A tyrosine on a target loop, flanked by a serine and an aspartate, is the landmark of this binding site. The target is a 4Fe-4S ferredoxin-type domain-containing protein from Chloroflexota, possibly just one domain of it, and the binder is a 74-residue minibinder. All structures and all effects on binding here are computed, not measured.

Target sequence: MTLAVPANRRAMLDRMTGQYSRDIIVDATRCSACMKCVEACKVAIAHEHPTREPVARITIKPAASEGSLHLPLLCRNCAEAPCVVACMTACRIRDGSGWVTTDYSRCVGCWMCVMTCPFGAIEAVHEEGLARKCDGCTSYDIPPCVAVCEPGALQVASYGNFAHERRQRFGARARSTSLPG

Starting binder: QYIPLSKKEFKELKEKFEDELLKNGKKPEELLKPRRKNGYEVIPQIVELEGEKYLVVVAFDEDGKILFNIFKKQ

Co-folded model of the target and the binder:
């Protein structure tokens, strides 16, 4: 193997889920609002839908003041997805990759998924009569938005593995900082 | 000035890069600063293939499979 590759890390993935999930994890503390993820998403969408101006499926809510966080807002691939529950035609489908995707031929434009998404991540496209959402870019190994995020604010992981690793780090830190006696 | 490939371009070029990644003798033109990810390190690098330069972002998943994306120069 001749390209520089990262060290293979044995993770605790199988201890949490039993299968790899392609969730996009957000660490807003790393976000610099550079907008590269928005631009990469737009280009990727333009490849698939060249007939209209692309609208990115990720937005950055800028920090309200110095010292507060920029917030990447995007589909979180919810485990109990409100958009799936709300869809009366069952057009929102969790596919084999684990991402909630859409059969747009079944969408009737009722906007229930737009109204129920807690992250505002679903676009009502009135001229098409459709509600469009991020498909997770599962045709790539790494979504373009994640790949261009130099600070590492966007990451590919499972929520279970992320939470498990955080708990292990917190446990080690808490033990080292516990008061005597 | 590197932009994402289309899904079709990525599938086609991934096959070529998988062959080149698994062979000895090919080296990147430039390594960029590695990024830490949850359980994975990500290494962006500039790679030349067939006279063209690409930005290749490489990681391993937890099973040891190489994951990457490829961006072309505009």
């Amino acid at each position: 193997m001749t390209l520089a590759v990262p060290a293979n890390r044995r993770a605790m993935l199988d201890r949490m889920t039993g299968q790899y999930s392609r969730d996009i994890i957000v660490d807003a503390t790393r976000c610099s609002a550079c907008m590269k993820c928005v631009e990469a998403c737009k280009v990727a969408i333009a490849h698939e839908h060249p007939t209209r101006e692309p609208v990115a499926r990720i937005t950055i809510k800028p920090a309200a003041s110095e010292g507060s966080l920029h917030l990447p807002l995007l589909c979180r691939n919810c485990a109990e997805a409100p958009c799936v529950v709300a869809c009366m035609t069952a057009c929102r489908i969790r596919d084999g990759s684990g991402w909630v995707t859409t059969d747009y031929s079944r969408c009737v434009g009722c906007w229930m998924c737009v109204m129920t998404c807690p992250f505002g991540a679903i676009e009502a496209v009135h001229e098409e009569g459709l509600a469009r959402k991020c498909d997770g870019c599962t045709s790539y190994d790494i979504p373009p938005c994640v790949a261009v995020c130099e600070p590492g604010a966007l990451q590919v992981a499972s929520y279970g593995n992320f939470a498990h690793e955080r708990r292990q780090r917190f446990g080690a830190r808490a033990r080292s900082t516990s008061l005597p006696g | 000035q590197y932009i994402p490939l289309s899904k079709k371009e990525f599938k086609e070029l991934k096959e070529k890069f998988e062959d080149e990644l698994l062979k000895n003798g090919k080296k990147p033109e430039e390594l960029l600063k590695p990024r830490r990810k949850n359980g994975y390190e990500v290494i962006p690098q500039i790679v030349e293939l067939e006279g063209e330069k690409y930005l290749v972002v490489v990681a391993f998943d937890e099973d040891g499979k190489i994951l990457f994306n490829i961006f072309k120069k505009q």

That tyrosine is the target's Tyr140, and the site extends to the helices carrying Val43 and Ala147 and the strand carrying Gln155. Each design is compared with the working design, the best so far.

## Design 1: L22K/L67A

The binder's helical Leu22 only grazes the target's Met1, while its strand residue Leu67 rests against the target's Asp141 and Ile142. L22K/L67A is predicted to be a large loss for binding and is dropped. The variant cannot be placed reliably. Alanine may leave Ile142 without a nonpolar partner, but lysine could also disturb the binder's helix.

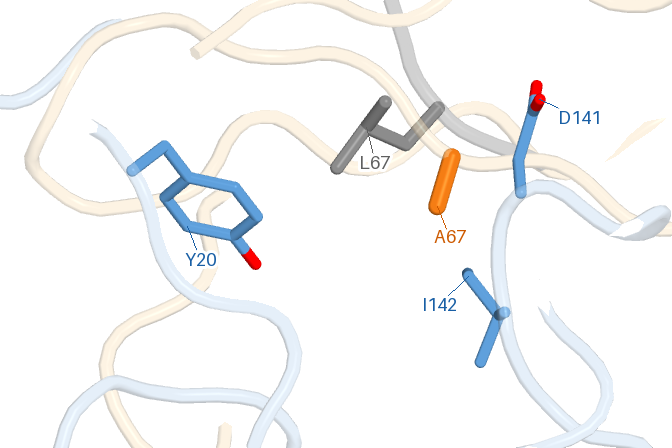
L67A overlaid on the earlier pose, with the old side chain gray, the new one orange, and target residues Tyr20, Asp141 and Ile142 blue. Only one of the repeated predictions is pictured each time, with dashes for its possible hydrogen bonds; a bond that most other predictions lack is treated as absent in the text.

## Design 2: F10R/N24Y

In the binder's helix, Phe10 lies against the target's Tyr140 and Asp141, and Asn24 brushes the target's Met1 and Thr2. The computed effect of F10R/N24Y on target engagement is a steep reduction, so it is discarded. No dependable pose emerges. Arginine may replace the ring poorly, even beside an aspartate, though N24Y could contribute.

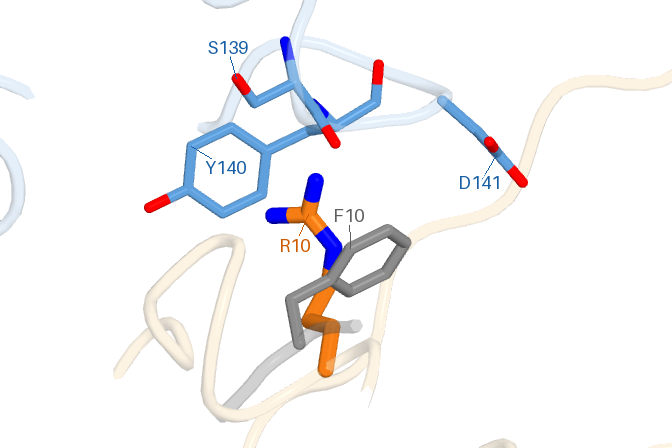
F10R overlaid on the earlier pose, near target Ser139, Tyr140 and Asp141.

## Design 3: I3V/E29L/K37M

All three binder positions lie in strands: Ile3 touches the target's Val43, Lys37 touches its Gln155, and Glu29 has no steady partner. With I3V/E29L/K37M, predicted affinity rises, and this becomes the working design.

Val3 keeps the Val43 contact, Leu29 has no steady contact either, and Met37 reaches both Gln155 and Val156. The pose shifts: the binder's Ser6 and Arg35 gain hydrogen bonds to the target's His47 and Val146 backbone, respectively, and its Asn38 meets Gln155. Some contacts with the target's N-terminal segment disappear. Uncharged methionine plausibly suits Val156 better than lysine, but the three changes share the credit.

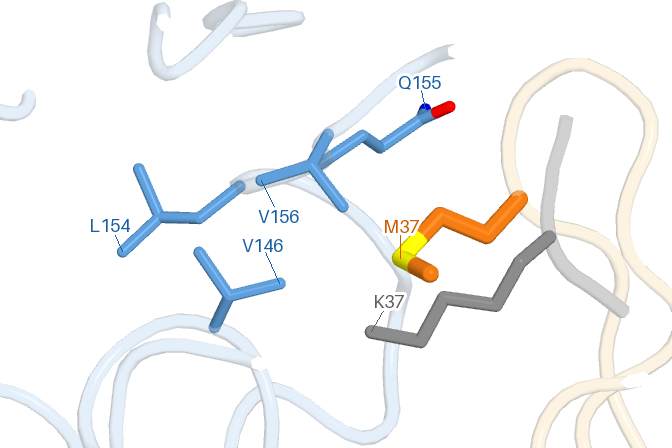
K37M beside target Val146, Leu154, Gln155 and Val156.

## Design 4: F71Y

The binder's strand residue Phe71 sits against the target's Pro144, Ala147 and Val148. Assessed against the target, F71Y shows a large predicted loss in affinity and is set aside. Its position on the target becomes uncertain. Only a hydroxyl has been added, which suggests that this nonpolar patch has no room or hydrogen-bond partner for it.

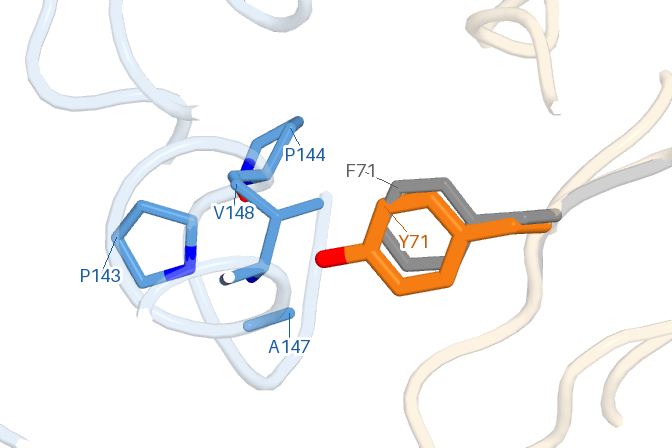
F71Y overlaid on the earlier pose, near target Pro143, Pro144, Ala147 and Val148.

## Design 5: R35I/N69P

Two binder strand residues hydrogen-bond to the target's backbone: Arg35 at Val146, Ala147 and Cys149, and Asn69 at Ile142. Arg35 also leans on the target's Glu150. R35I/N69P is a heavy loss for modelled binding and is not kept. No convincing complex forms. Neither new side chain can donate hydrogen bonds, and proline can distort a strand, so either change might be responsible.

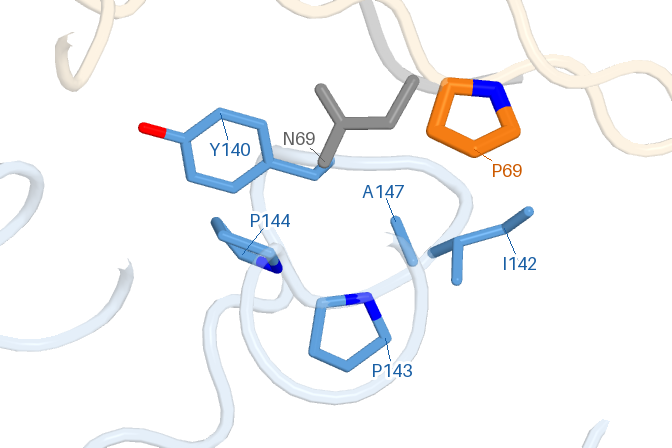
N69P overlaid on the earlier pose, near target Ile142, Pro143, Pro144 and Ala147.

## Design 6: V57P/L67Y

From neighboring binder strands, Val57 touches the target's Ala147, and Leu67 its Asp141 and Ile142. Under V57P/L67Y, predicted engagement is far below that of the working design, which stays in place. The pose is unresolved. Proline removes a backbone NH that the sheet may need and tyrosine adds bulk, but this pair cannot separate the two effects.

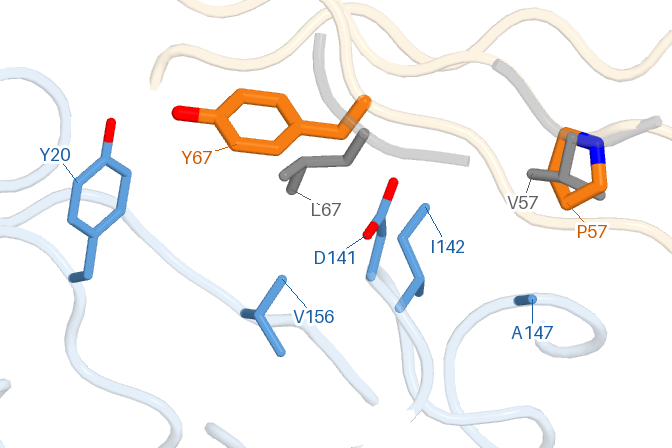
L67Y and V57P overlaid on the earlier pose, near target Tyr20, Asp141, Ile142 and Ala147.

## Design 7: L13A/D61N

The binder's helical Leu13 has no lasting target contact, while its strand residue Asp61 hydrogen-bonds to the target's Asn161. With L13A/D61N, computed affinity goes up, and both changes are carried forward.

Neither new residue touches the target steadily. The binder's Lys7 gains a backbone hydrogen bond with the target's Tyr140, and its Asn38 loses its packing against Gln155. These contacts do not clearly explain the gain, though the bond to Asn161 appears dispensable.

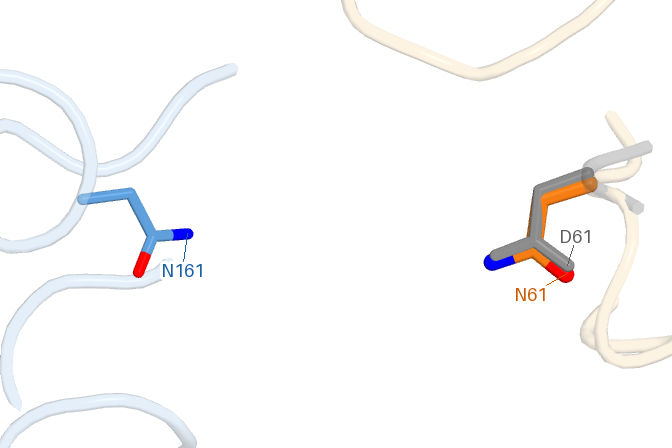
D61N beside target Asn161.

## Design 8: E9V/F71R

The binder's helical Glu9 barely reaches the target's His47, whereas Phe71 covers the target's Pro144, Ala147 and Val148. The E9V/F71R variant shows a sharp drop in predicted affinity and is dropped. It finds no trustworthy pose. A charge on that nonpolar patch is the likelier cause, consistent with F71Y, although E9V is not tested alone.

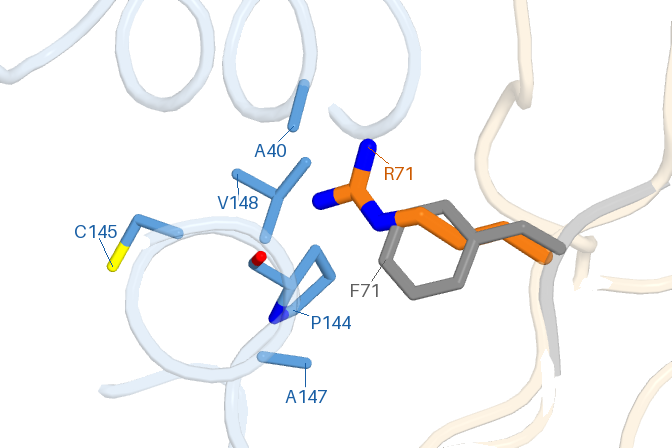
F71R overlaid on the earlier pose, near target Ala40, Pro144, Ala147 and Val148.

## Design 9: K7V

The binder's helical Lys7 forms a salt bridge with the target's Asp135, lies along Glu48, Ser139 and Tyr140, and makes a backbone hydrogen bond with Tyr140. K7V is expected to be a major loss for binding and is discarded. No reliable placement is found. Short, neutral valine cannot bridge to Asp135, so this acidic corner probably needs both reach and positive charge.

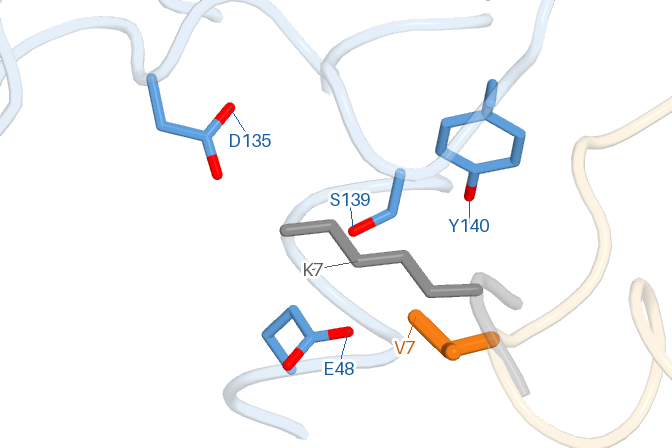
K7V overlaid on the earlier pose, near target Glu48, Asp135, Ser139 and Tyr140.

## Design 10: S6Y

Ser6, in the loop before the binder's helix, nestles against the target's His47 and shares a backbone hydrogen bond with it. S6Y greatly reduces modelled engagement, leaving the working design unchanged. The docking becomes uncertain. Tyrosine is probably too large for so close an approach, and serine may also cap the binder's helix.

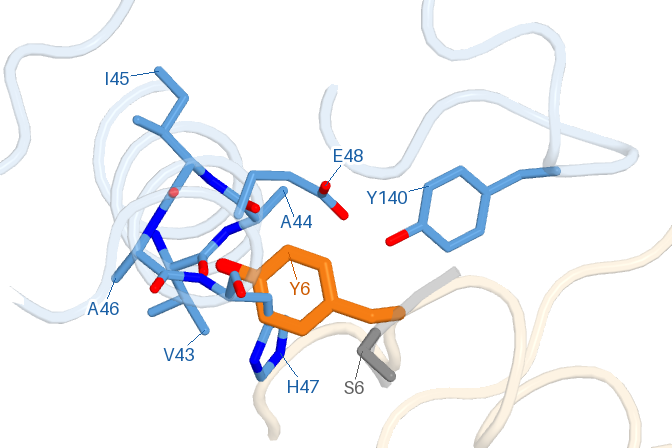
S6Y overlaid on the earlier pose, near target Val43, Ala44, His47, Glu48 and Tyr140.

## Design 11: K26L

Lys26 lies in a binder loop with no steady target contact. With K26L, predicted affinity increases, and the change joins the working design. Leu26 has no steady partner either, and the backbone hydrogen bond between the binder's Lys7 and the target's Tyr140 disappears. The contacts do not account for the gain, which may arise within the binder.

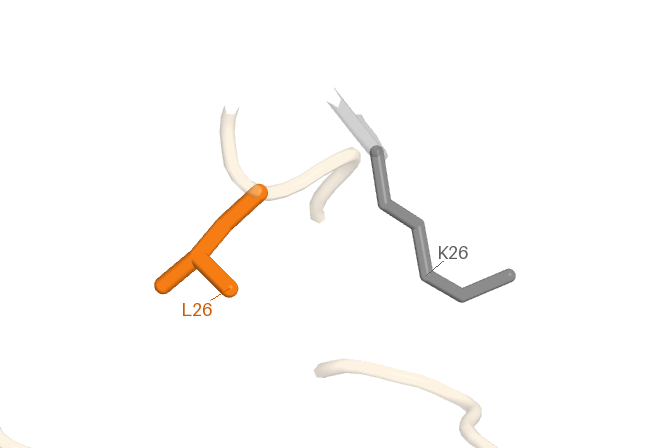
K26L with the old binder overlaid on the new pose, and no target residue close enough to draw.

## Design 12: F10E/F71R

The binder's Phe10 meets the target's Tyr140 and Asp141, and its Phe71 meets Pro144, Ala147 and Val148. Evaluated against the target, F10E/F71R gives a large computed loss in affinity and is set aside. No credible pose remains. Both rings give way to charges, and Glu10 may be repelled by Asp141. F71R also appears in Design 8, so the cost of F10E itself is unknown.

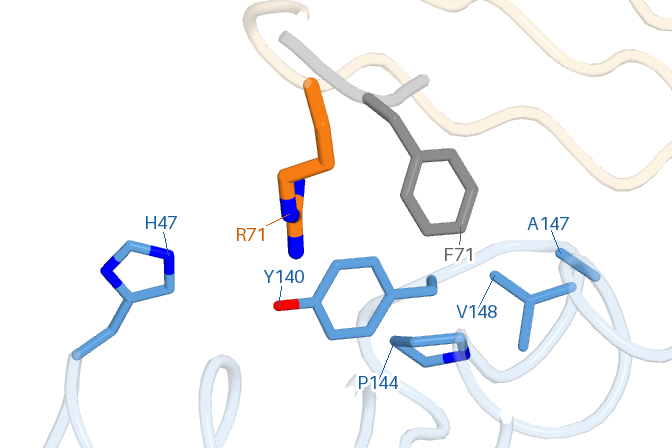
F71R overlaid on the earlier pose, near target Pro144, Ala147 and Val148.

## Design 13: L67Y

The binder's Leu67, which contacts the target's Asp141 and Ile142, now changes alone. L67Y is predicted to be a substantial loss for binding and is not kept. Tyr67 retains both partners and adds the target's Tyr20, while the pose shifts and the binder's Ile66 meets the target's Met16. The larger ring seems to push the binder into a less favorable position, so added contacts need not mean a better fit.

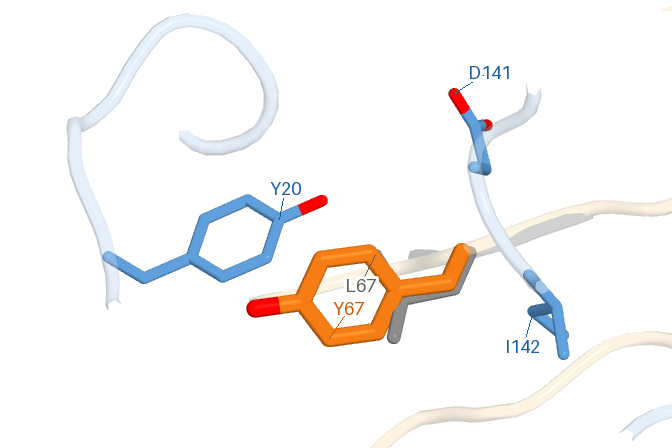
L67Y with the old binder overlaid on the new pose, near target Tyr20, Asp141 and Ile142.

## Design 14: V3I/L29E/M37K

These changes restore three starting residues. The binder's Val3 touches the target's Val43, Met37 touches its Gln155 and Val156, and Leu29 has no steady partner. With V3I/L29E/M37K, predicted engagement is far weaker than in the working design, so the reversal is dropped. The pose is no longer well defined. This supports the value of the Design 3 trio without showing which member matters.

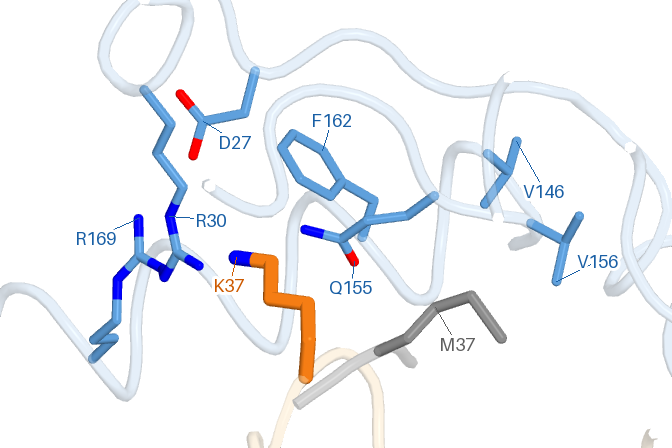
M37K overlaid on the earlier pose, near target Arg30, Val146, Gln155 and Val156.

## Design 15: M37F

The binder's Met37 lies against the target's Gln155 and Val156. With M37F, modelled affinity falls steeply, and methionine is retained. Phe37 keeps Gln155 but trades Val156 for the target's Arg30, Pro151 and Gly152. The pose shifts, and the binder's Arg35 loses its hydrogen bond to the Val146 backbone. The rigid ring apparently cannot settle where flexible methionine does, so hydrophobicity alone seems insufficient.

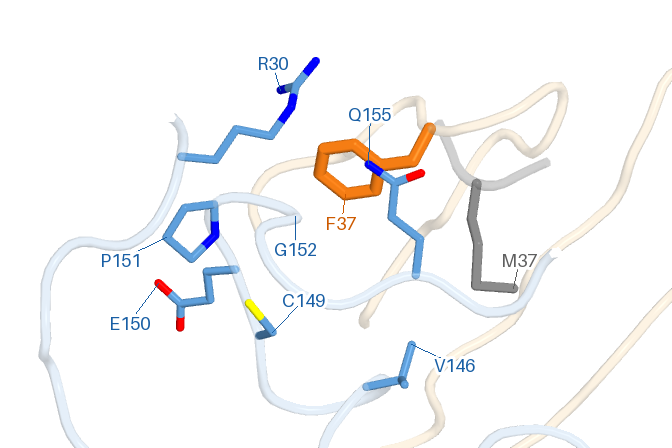
M37F beside target Arg30, Val146, Pro151, Gly152 and Gln155.

## What the target asks of a binder

The best design overall is Design 11, carrying I3V/L13A/K26L/E29L/K37M/D61N. Its interface is confidently modelled, and its predicted binding is far better than that of the starting binder.

Final binder: QYVPLSKKEFKEAKEKFEDELLKNGLKPLELLKPRRMNGYEVIPQIVELEGEKYLVVVAFNEDGKILFNIFKKQ

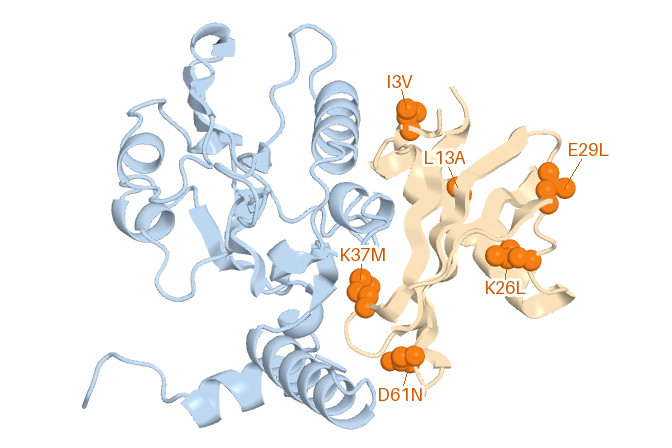
The final complex, with the target pale blue, the binder pale orange, and side chains that differ from the start as orange spheres.

The predictions favor nonpolar side chains of the right shape: the binder's Phe71 on the target's Pro144, Ala147 and Val148, Leu67 on Ile142, and flexible Met37 by Gln155 and Val156. They also favor small Ser6 against the target's His47 and long, positive Lys7 reaching its Asp135.

On weaker evidence, from combined changes, they favor the binder's Phe10 against Tyr140, Val3 on Val43, Val57 on Ala147, and Arg35 and Asn69 bonding to the target's backbone. Changes away from the interface can also help.

The predictions argue against a polar group at binder position 71, bulky rings at 6, 37 or 67, and a short neutral residue at 7. Less certainly, they also disfavor charge at 10 and proline in the contacting strands.